The target, a cation antiporter from Alphaproteobacteria: MKLVLRIYYSINLFVYFLYELLVSSVQVAWDVLTPEMKARPILVVVPLDAKTDLELMLTANIISLTPGTLSIDLSADRTELLVHSMFGAKDPEGEIAAMKHGIERRVLRATRGVHLA

The starting design, a minibinder of 94 residues: GEEEFFELIKEFREKVKEKGVLKGEEAFEFIAKLIYILAGELSPFEMGEKAVEKALKIIKEYYPNDPVQGSILFMNAANYIPYALLYDKYKRNQ

Modelled complex:
């Protein structure tokens, strides 16, 4: 049963990633191609629930693969991720929430094979 | 060098912890300094190889047994093109 859930959640994660990749790529390309400076960047610390190497690597590196966000450094105790985001200044808390509930939670669902609320 | 990379990370993590978030010029300052440390003042299209080369050196020396941190730094270096183009635009608008 957990294998079926892991497959389902892995597909969900992949589809979510493709959506974010597309939206973010358009955003970055639009900023680069226009004379107006549209980026409103933030540097934030994101608290993590991920524990295993796989969970941490997937979470941090999917963030980096999303154009406009970049995982900079994982804290020594592995509980906090320093992240730079090009377009987060309007709603920094919303950006953190998107990384936690959009990316991290989907990673944890996929790796653990369980629904996480 | 490598010490500059770790000093930059420490400095800005402390700033973020104190203020909760860094925005605007401070957030741009961070990425500009990071690009300079990893790739120097190369054009955006030349940065990838140089940045990856520097990242691999840091990983080999400081993270030989830490695949999580190593992967983070490698992906950091491999995904610099959007940030380098944005930084170049920011510099022109100063």
């Amino acid at each position: 049963m957990k294998l079926v859930l892991r497959i389902y959640y892995s597909i969900n994660l992949f589809v979510y990633f493709l959506y974010e990749l597309l939206v973010s790529s358009v955003q970055v390309a639009w900023d680069v191609l226009t004379p107006e400076m549209k980026a409103r960047p933030i540097l934030v610390v994101v608290p993590l629930d991920a524990k295993t190497d796989l969970e941490l690597m997937l979470t941090a590196n999917i963030i980096s693969l999303t154009p406009g966000t970049l995982s900079i450094d994982l804290s020594a105790d592995r509980t906090e991720l320093l992240v730079h985001s090009m377009f987060g200044a309007k709603d920094p808390e919303g950006e953190i929430a998107a990384m936690k509930h959009g990316i991290e939670r989907r990673v944890l669902r996929a790796t653990r094979g369980v629904h996480l609320a | 060098g490598e010490e500059e990379f770790f000093e930059l990370i420490k400095e800005f993590r402390e700033k973020v912890k104190e203020k909760g978030v860094l925005k605007g010029e401070e957030a741009f300052e961070f990425i500009a300094k990071l690009i300079y440390i990893l790739a120097g003042e190369l054009s955006p299209f030349e940065m990838g190889e140089k940045a990856v080369e520097k990242a691999l050196k840091i990983i080999k020396e400081y993270y030989p047994n830490d695949p999580v941190q190593g992967s983070i730094l490698f992906m950091n270096a491999a995904n610099y093109i959007p940030y380098a183009l944005l930084y170049d635009k920011y510099k022109r608008n100063q």

The site combined strands, helices and loops of the target. The binder's first two helices and their connecting loop lay along target residues P41 to V45, while binder helix 4 ran from target D53 and M57, past L70, to D31 and M37. Every structure and binding outcome described here was computed, and none was measured.

## Mutant 1: K17L, G24F, A27Q, L86W

In the starting design, binder K17 formed a salt bridge with target E80, and binder G24 and A27 made backbone hydrogen bonds to target P41 and H84, respectively. Binder L86 rested against target D31 and M86. With all four replaced, predicted binding was far weaker.

Those polar links disappeared, although Q27 found the backbone of target P41 and I42, and W86 shifted toward target M37, A39 and P41. Disturbed backbone pairing was a plausible cause, but no single replacement could be blamed.

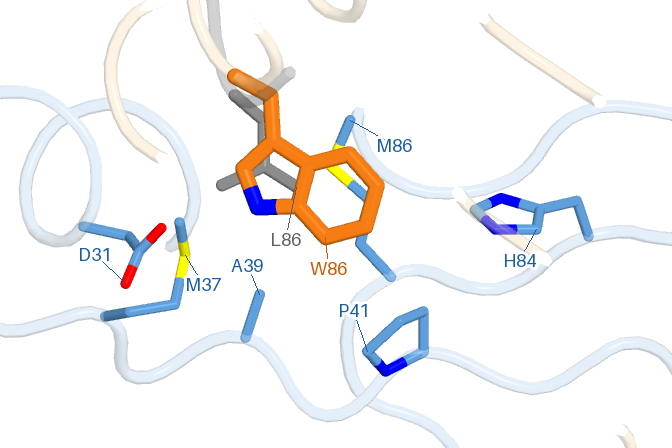
L86W, with the old side chain in gray, the new one in orange, and target residues including D31, M37 and M86 in blue. The close-ups each come from a single predicted structure, whose polar contacts are dashed; a bond that most other predictions lack is treated as absent in the text.

## Mutant 2: I9T, V16I, F45V, P67G

Binder I9 touched target D73, and binder V16 lay on target L43, V44 and V45. The binder's F45 and P67 had little or no contact. This mutant had weaker predicted binding than the start.

T9 added a hydrogen bond to target D73 and I16 kept the valine's partners, while binder K17 lost its salt bridge. Crowding at position 16 or changes within the binder's own fold may have contributed.

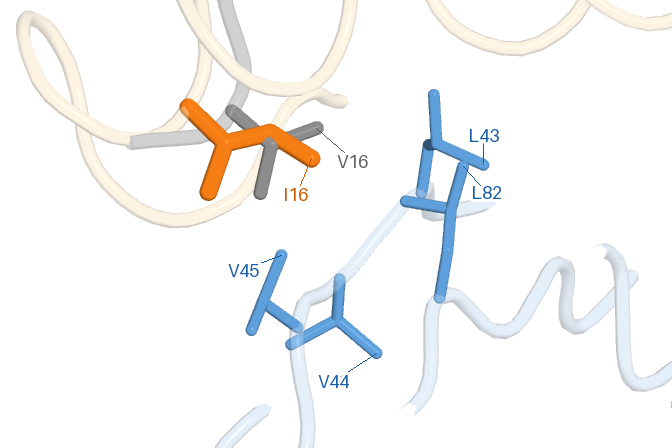
V16I beside target L43, V44, V45 and L82.

## Mutant 3: F12L, R13V, Y63F, Y83F

Binder F12 contacted target L43, and binder R13 held target D73 through a salt bridge and a hydrogen bond. Binder Y63 only grazed that aspartate, while binder Y83 hydrogen-bonded to target G68, T69, L70 and H84. Predicted binding weakened, so the starting design remained the current lead.

L12 and F83 still packed against the target, but the polar contacts of positions 13 and 83 were gone. Valine cannot pair with an aspartate as arginine does, which made R13V a reasonable suspect, though it was not tested alone.

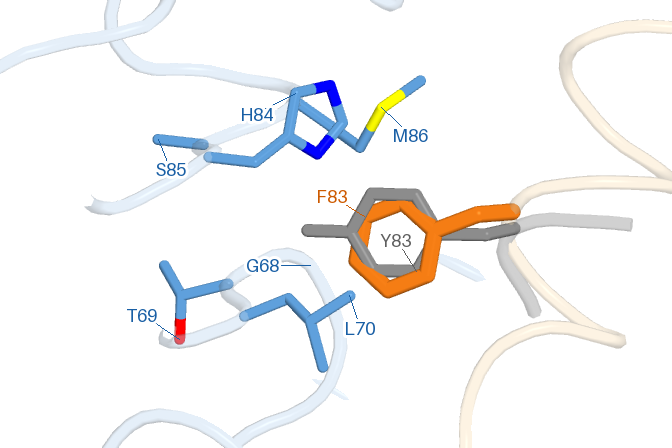
Y83F among target G68, T69, L70, H84 and M86.

## Mutant 4: N76A

Binder N76, in helix 4, sat against target L70 and I72 and hydrogen-bonded to the backbone of target S71. Alanine gave stronger predicted binding, and this mutant became the current lead.

A76 touched only target L70, but binder I72 now reached target I72. The smaller side chain may have let the helix settle against the strand, and alanine also favors a helix more than asparagine does. Either effect could outweigh a lost hydrogen bond.

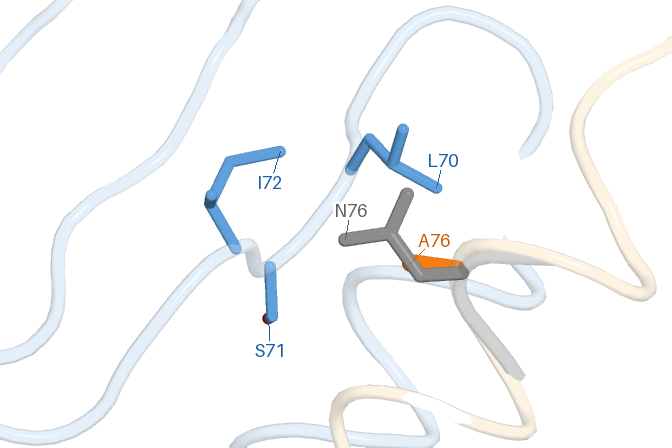
N76A facing target L70, S71 and I72.

## Mutant 5: I72F

In the current lead, binder I72 nestled among target A60, S71 and I72. Phenylalanine made predicted binding much weaker.

The ring kept target A60 but exchanged the other partners for target D73, L74 and L81. The space between the target's helix and strand probably suited a branched aliphatic group and could not accept a rigid ring without strain.

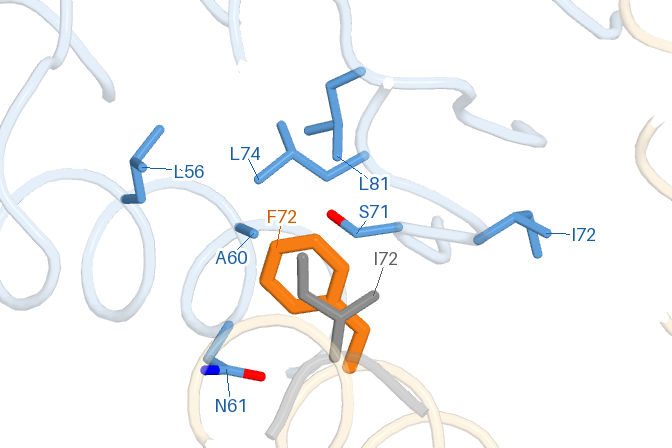
Binder I72F with target A60, S71, I72, L74 and L81.

## Mutant 6: V68I

Binder V68, near the start of helix 4, leaned on target D53 and M57. The replacement was predicted to bind more weakly than the current lead.

I68 kept both partners and added target L56, so the contacts offered no clear explanation. There may simply have been too little room for another carbon against the target helix.

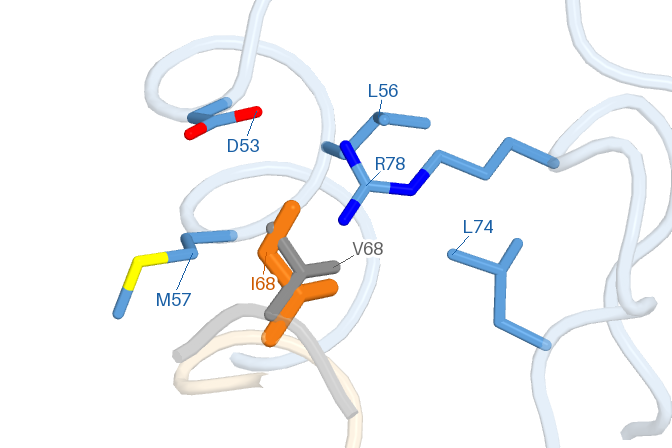
V68I near target D53, L56 and M57.

## Mutant 7: Y83D

Binder Y83 packed against target G68, L70, H84 and M86 in the current lead, with hydrogen bonds to the backbone of all but the methionine. Predicted binding was stronger with aspartate, and Y83D joined N76A in the current lead.

D83 touched target G68, L70 and M86 without those hydrogen bonds. Meanwhile, binder F28 and F30 gained contact with target M86 and H84, respectively. Removing the bulky ring, which phenylalanine had retained, may have let helix 2 fit more closely.

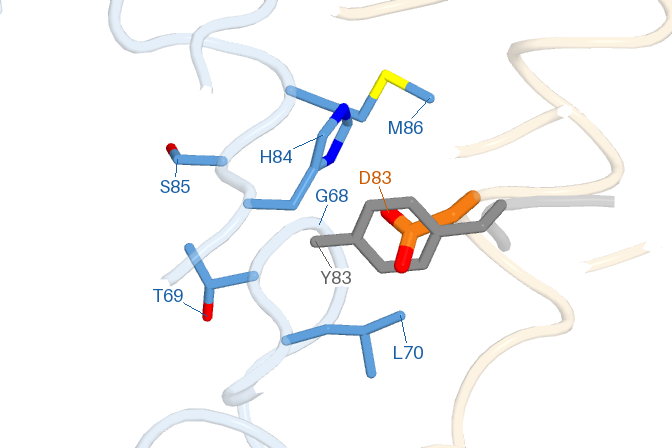
Y83D among target G68, L70, H84 and M86.

## Mutant 8: V16L, F28Y, Q69D, L86W

Binder V16 lay along target L43 to V45, and binder F28 met target M37, P41 and M86. Binder Q69 hydrogen-bonded to the backbone of target L74, and binder L86 sat among target V28, D31, V32, M86 and F87. Together, the replacements left predicted binding far weaker.

L16 kept its partners, but Y28 retained only target P41 and D69 lost the hydrogen bond. W86 left the target helix for M37, A39 and P41. Tryptophan had shifted similarly in mutant 1, suggesting that it was too large for the leucine's niche, although other replacements accompanied it both times.

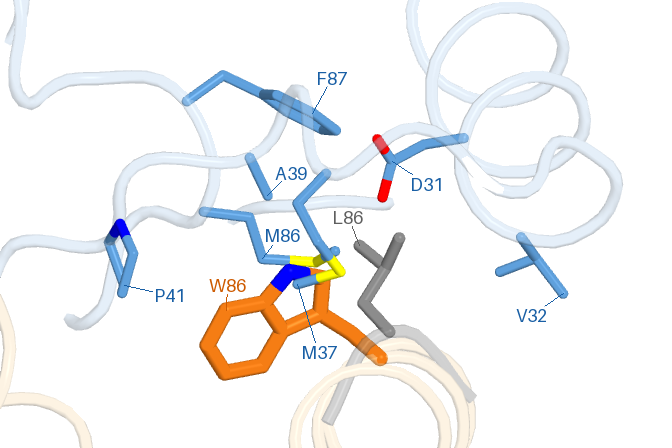
L86W with target D31, V32, M37, P41, M86 and F87.

## Mutant 9: I31L

Binder I31, in helix 2, contacted target H84. Predicted binding stayed about the same, and the current lead was kept.

Leucine reached target M86 as well as H84. The two isomers probably covered this patch about equally well, despite the added contact.

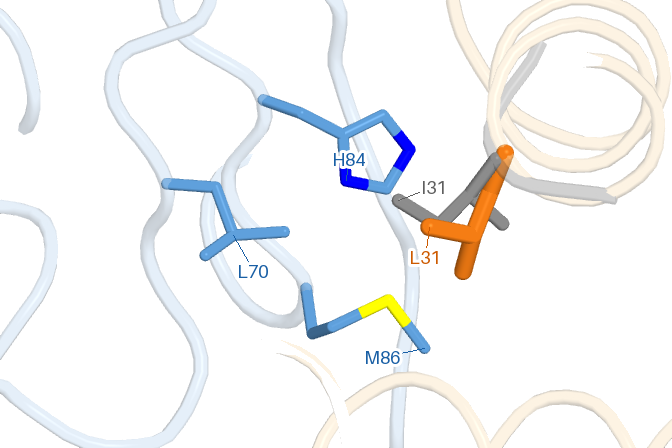
I31L next to target L70, H84 and M86.

## Mutant 10: N93L

Near the binder's C terminus, N93 only brushed target P35 and M37. Leucine made no appreciable difference to predicted binding and was not adopted here.

L93 settled against target M37. The pairing was chemically compatible, but perhaps too exposed at the rim of the site to matter.

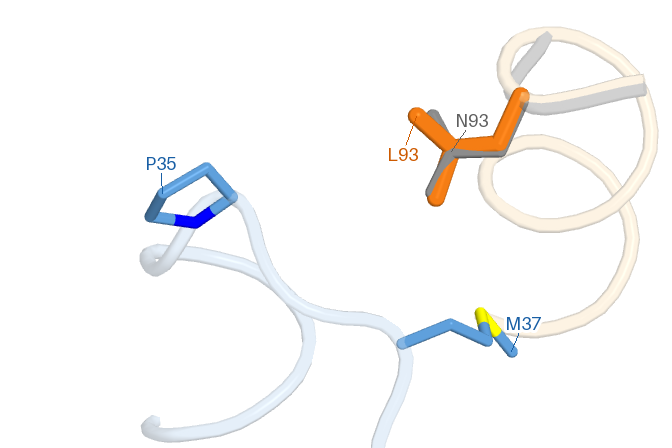
N93L beside target P35 and M37.

## Mutant 11: V21M

Binder V21, in the loop after helix 1, touched target I42, V44 and P92. The mutant roughly matched the current lead in predicted binding and did not displace it.

M21 kept target V44 and P92 but lost I42, which suggested that this particular contact was dispensable.

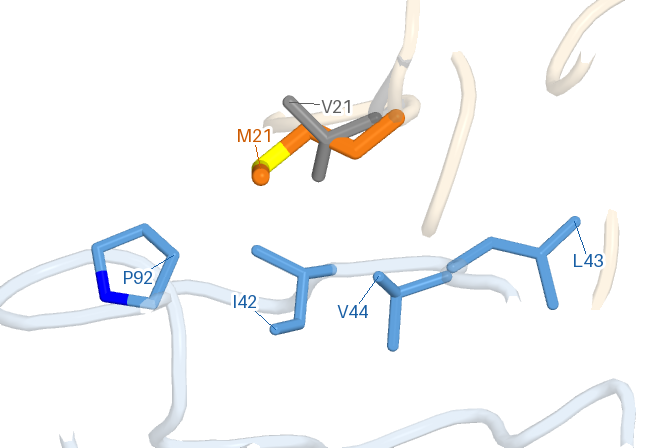
V21M near target I42, V44 and P92.

## Mutant 12: N93I

Binder N93, still in only glancing contact with target P35 and M37, was changed to isoleucine. Predicted binding was essentially unchanged, so asparagine stayed.

Like leucine, isoleucine packed against target M37. A hydrophobic group of either shape seemed to add little at this end of the helix.

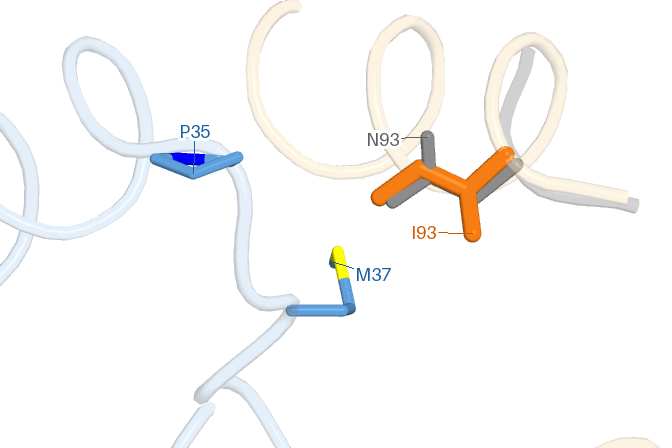
N93I beside target P35 and M37.

## Mutant 13: V21W

Tryptophan took the place of binder V21, which lay against target I42, V44 and P92. There was little change in predicted binding, and valine was retained.

W21 contacted target V44, P92 and E93. Unlike binder position 72, this loop position apparently had room for a large ring, though it gained nothing from one.

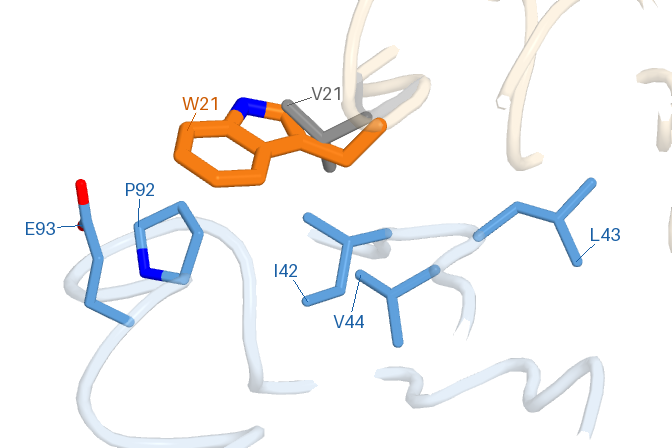
V21W with target I42, V44, P92 and E93.

## Mutant 14: F5Y, I31L, Y80L, N93L

Binder F5 had no steady target contact, and binder I31 rested on target H84. Binder Y80 skimmed target L70, as binder N93 did target P35 and M37. The combination strengthened predicted binding, and all four replacements entered the current lead.

L31 met target H84 and M86, and L93 met target M37, while Y5 and L80 merely grazed target I72 and L70, respectively. Because I31L and N93L had each been neutral alone, the gain presumably came from F5Y, Y80L or several small effects together. The contacts did not settle which.

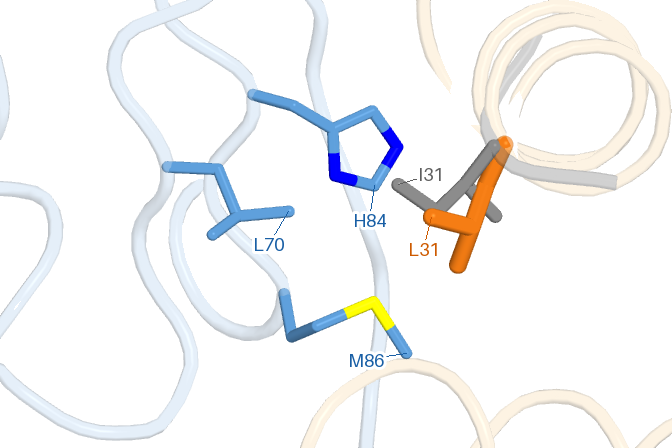
I31L with target L70, H84 and M86.

## Mutant 15: K33E

Binder K33, in helix 2, made no lasting contact with the target. Reversing its charge left predicted binding about where it was, and lysine was kept.

E33 likewise had no steady partner, so the position probably lay too far from the target for its charge to count.

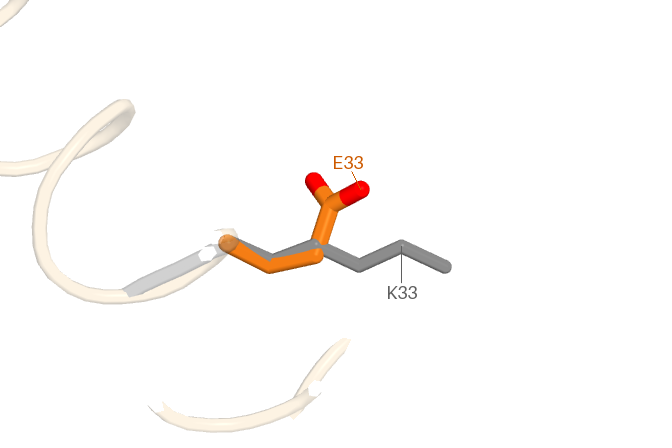
K33E, with no target residue close enough to be drawn.

## Mutant 16: L93N

Binder L93, which lay against target M37, was returned to asparagine. Predicted binding held steady, and the current lead kept its leucine.

N93 again made only faint contact with target P35 and M37. The reversal implied that the gain in mutant 14 did not depend on leucine here.

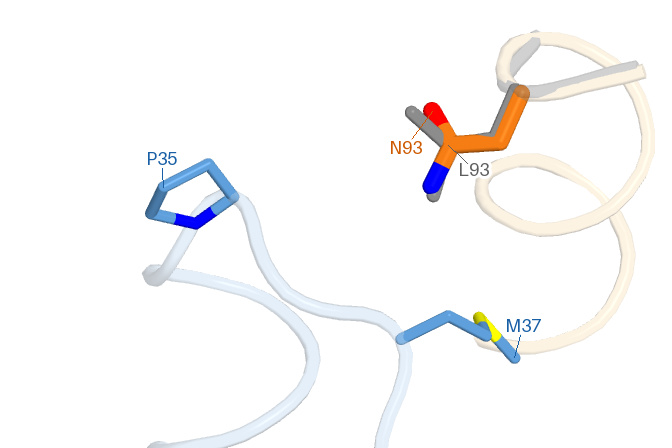
L93N beside target P35 and M37.

## Mutant 17: V21I

Binder V21, in contact with target I42, V44 and P92, was lengthened to isoleucine. Predicted binding was neither clearly stronger nor weaker, and the replacement was not carried forward.

I21 kept the same partners. Taken with methionine and tryptophan, it pointed to a position tolerant of hydrophobic side chains of many sizes.

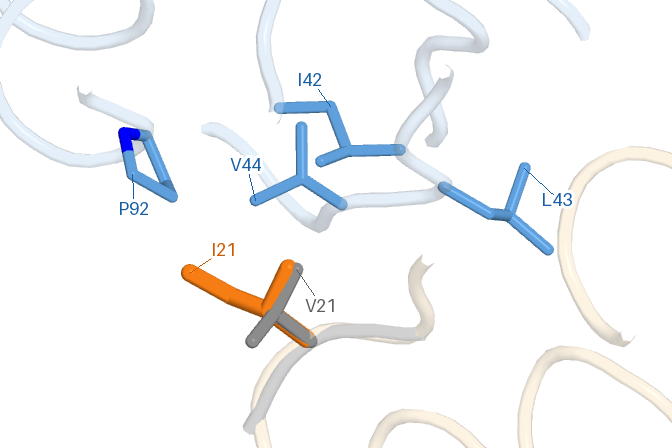
V21I near target I42, V44 and P92.

## The resulting design and what the predictions favor

The best design overall was mutant 14: GEEEYFELIKEFREKVKEKGVLKGEEAFEFLAKLIYILAGELSPFEMGEKAVEKALKIIKEYYPNDPVQGSILFMAAANLIPDALLYDKYKRLQ

It carried F5Y, I31L, N76A, Y80L, Y83D and N93L, and its predicted binding was far stronger than that of the start, with a confidently modelled interface.

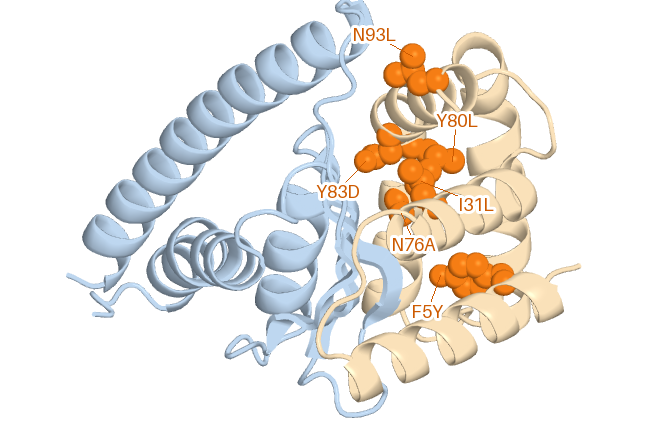
The whole final complex, with the target in pale blue, the binder in pale orange and the side chains that differ from the start as orange spheres.

Against this target, the predictions favored hydrophobic packing framed by polar anchors. Binder F12, V16 and F30 covered the target strand around L43, while binder L22 and G24 paired with the backbone of target L43 and P41. Binder F28, L31 and L86 gathered around target M86. Salt bridges joined binder R13, D66 and K89 to target D73, R78 and D31, respectively, although none was tested in isolation.

The clearest preferences were for compact side chains along binder helix 4: valine at 68, isoleucine at 72, alanine at 76 and aspartate at 83. Binder positions 21, 33 and 93 tolerated every replacement tried. The predictions argued against added bulk at 68 and especially 72 and, less certainly, against tryptophan at 86, removing R13 or disturbing the backbone pairing at G24. Along helix 4, they favored a side chain that fitted the available space, even at the cost of hydrogen bonds.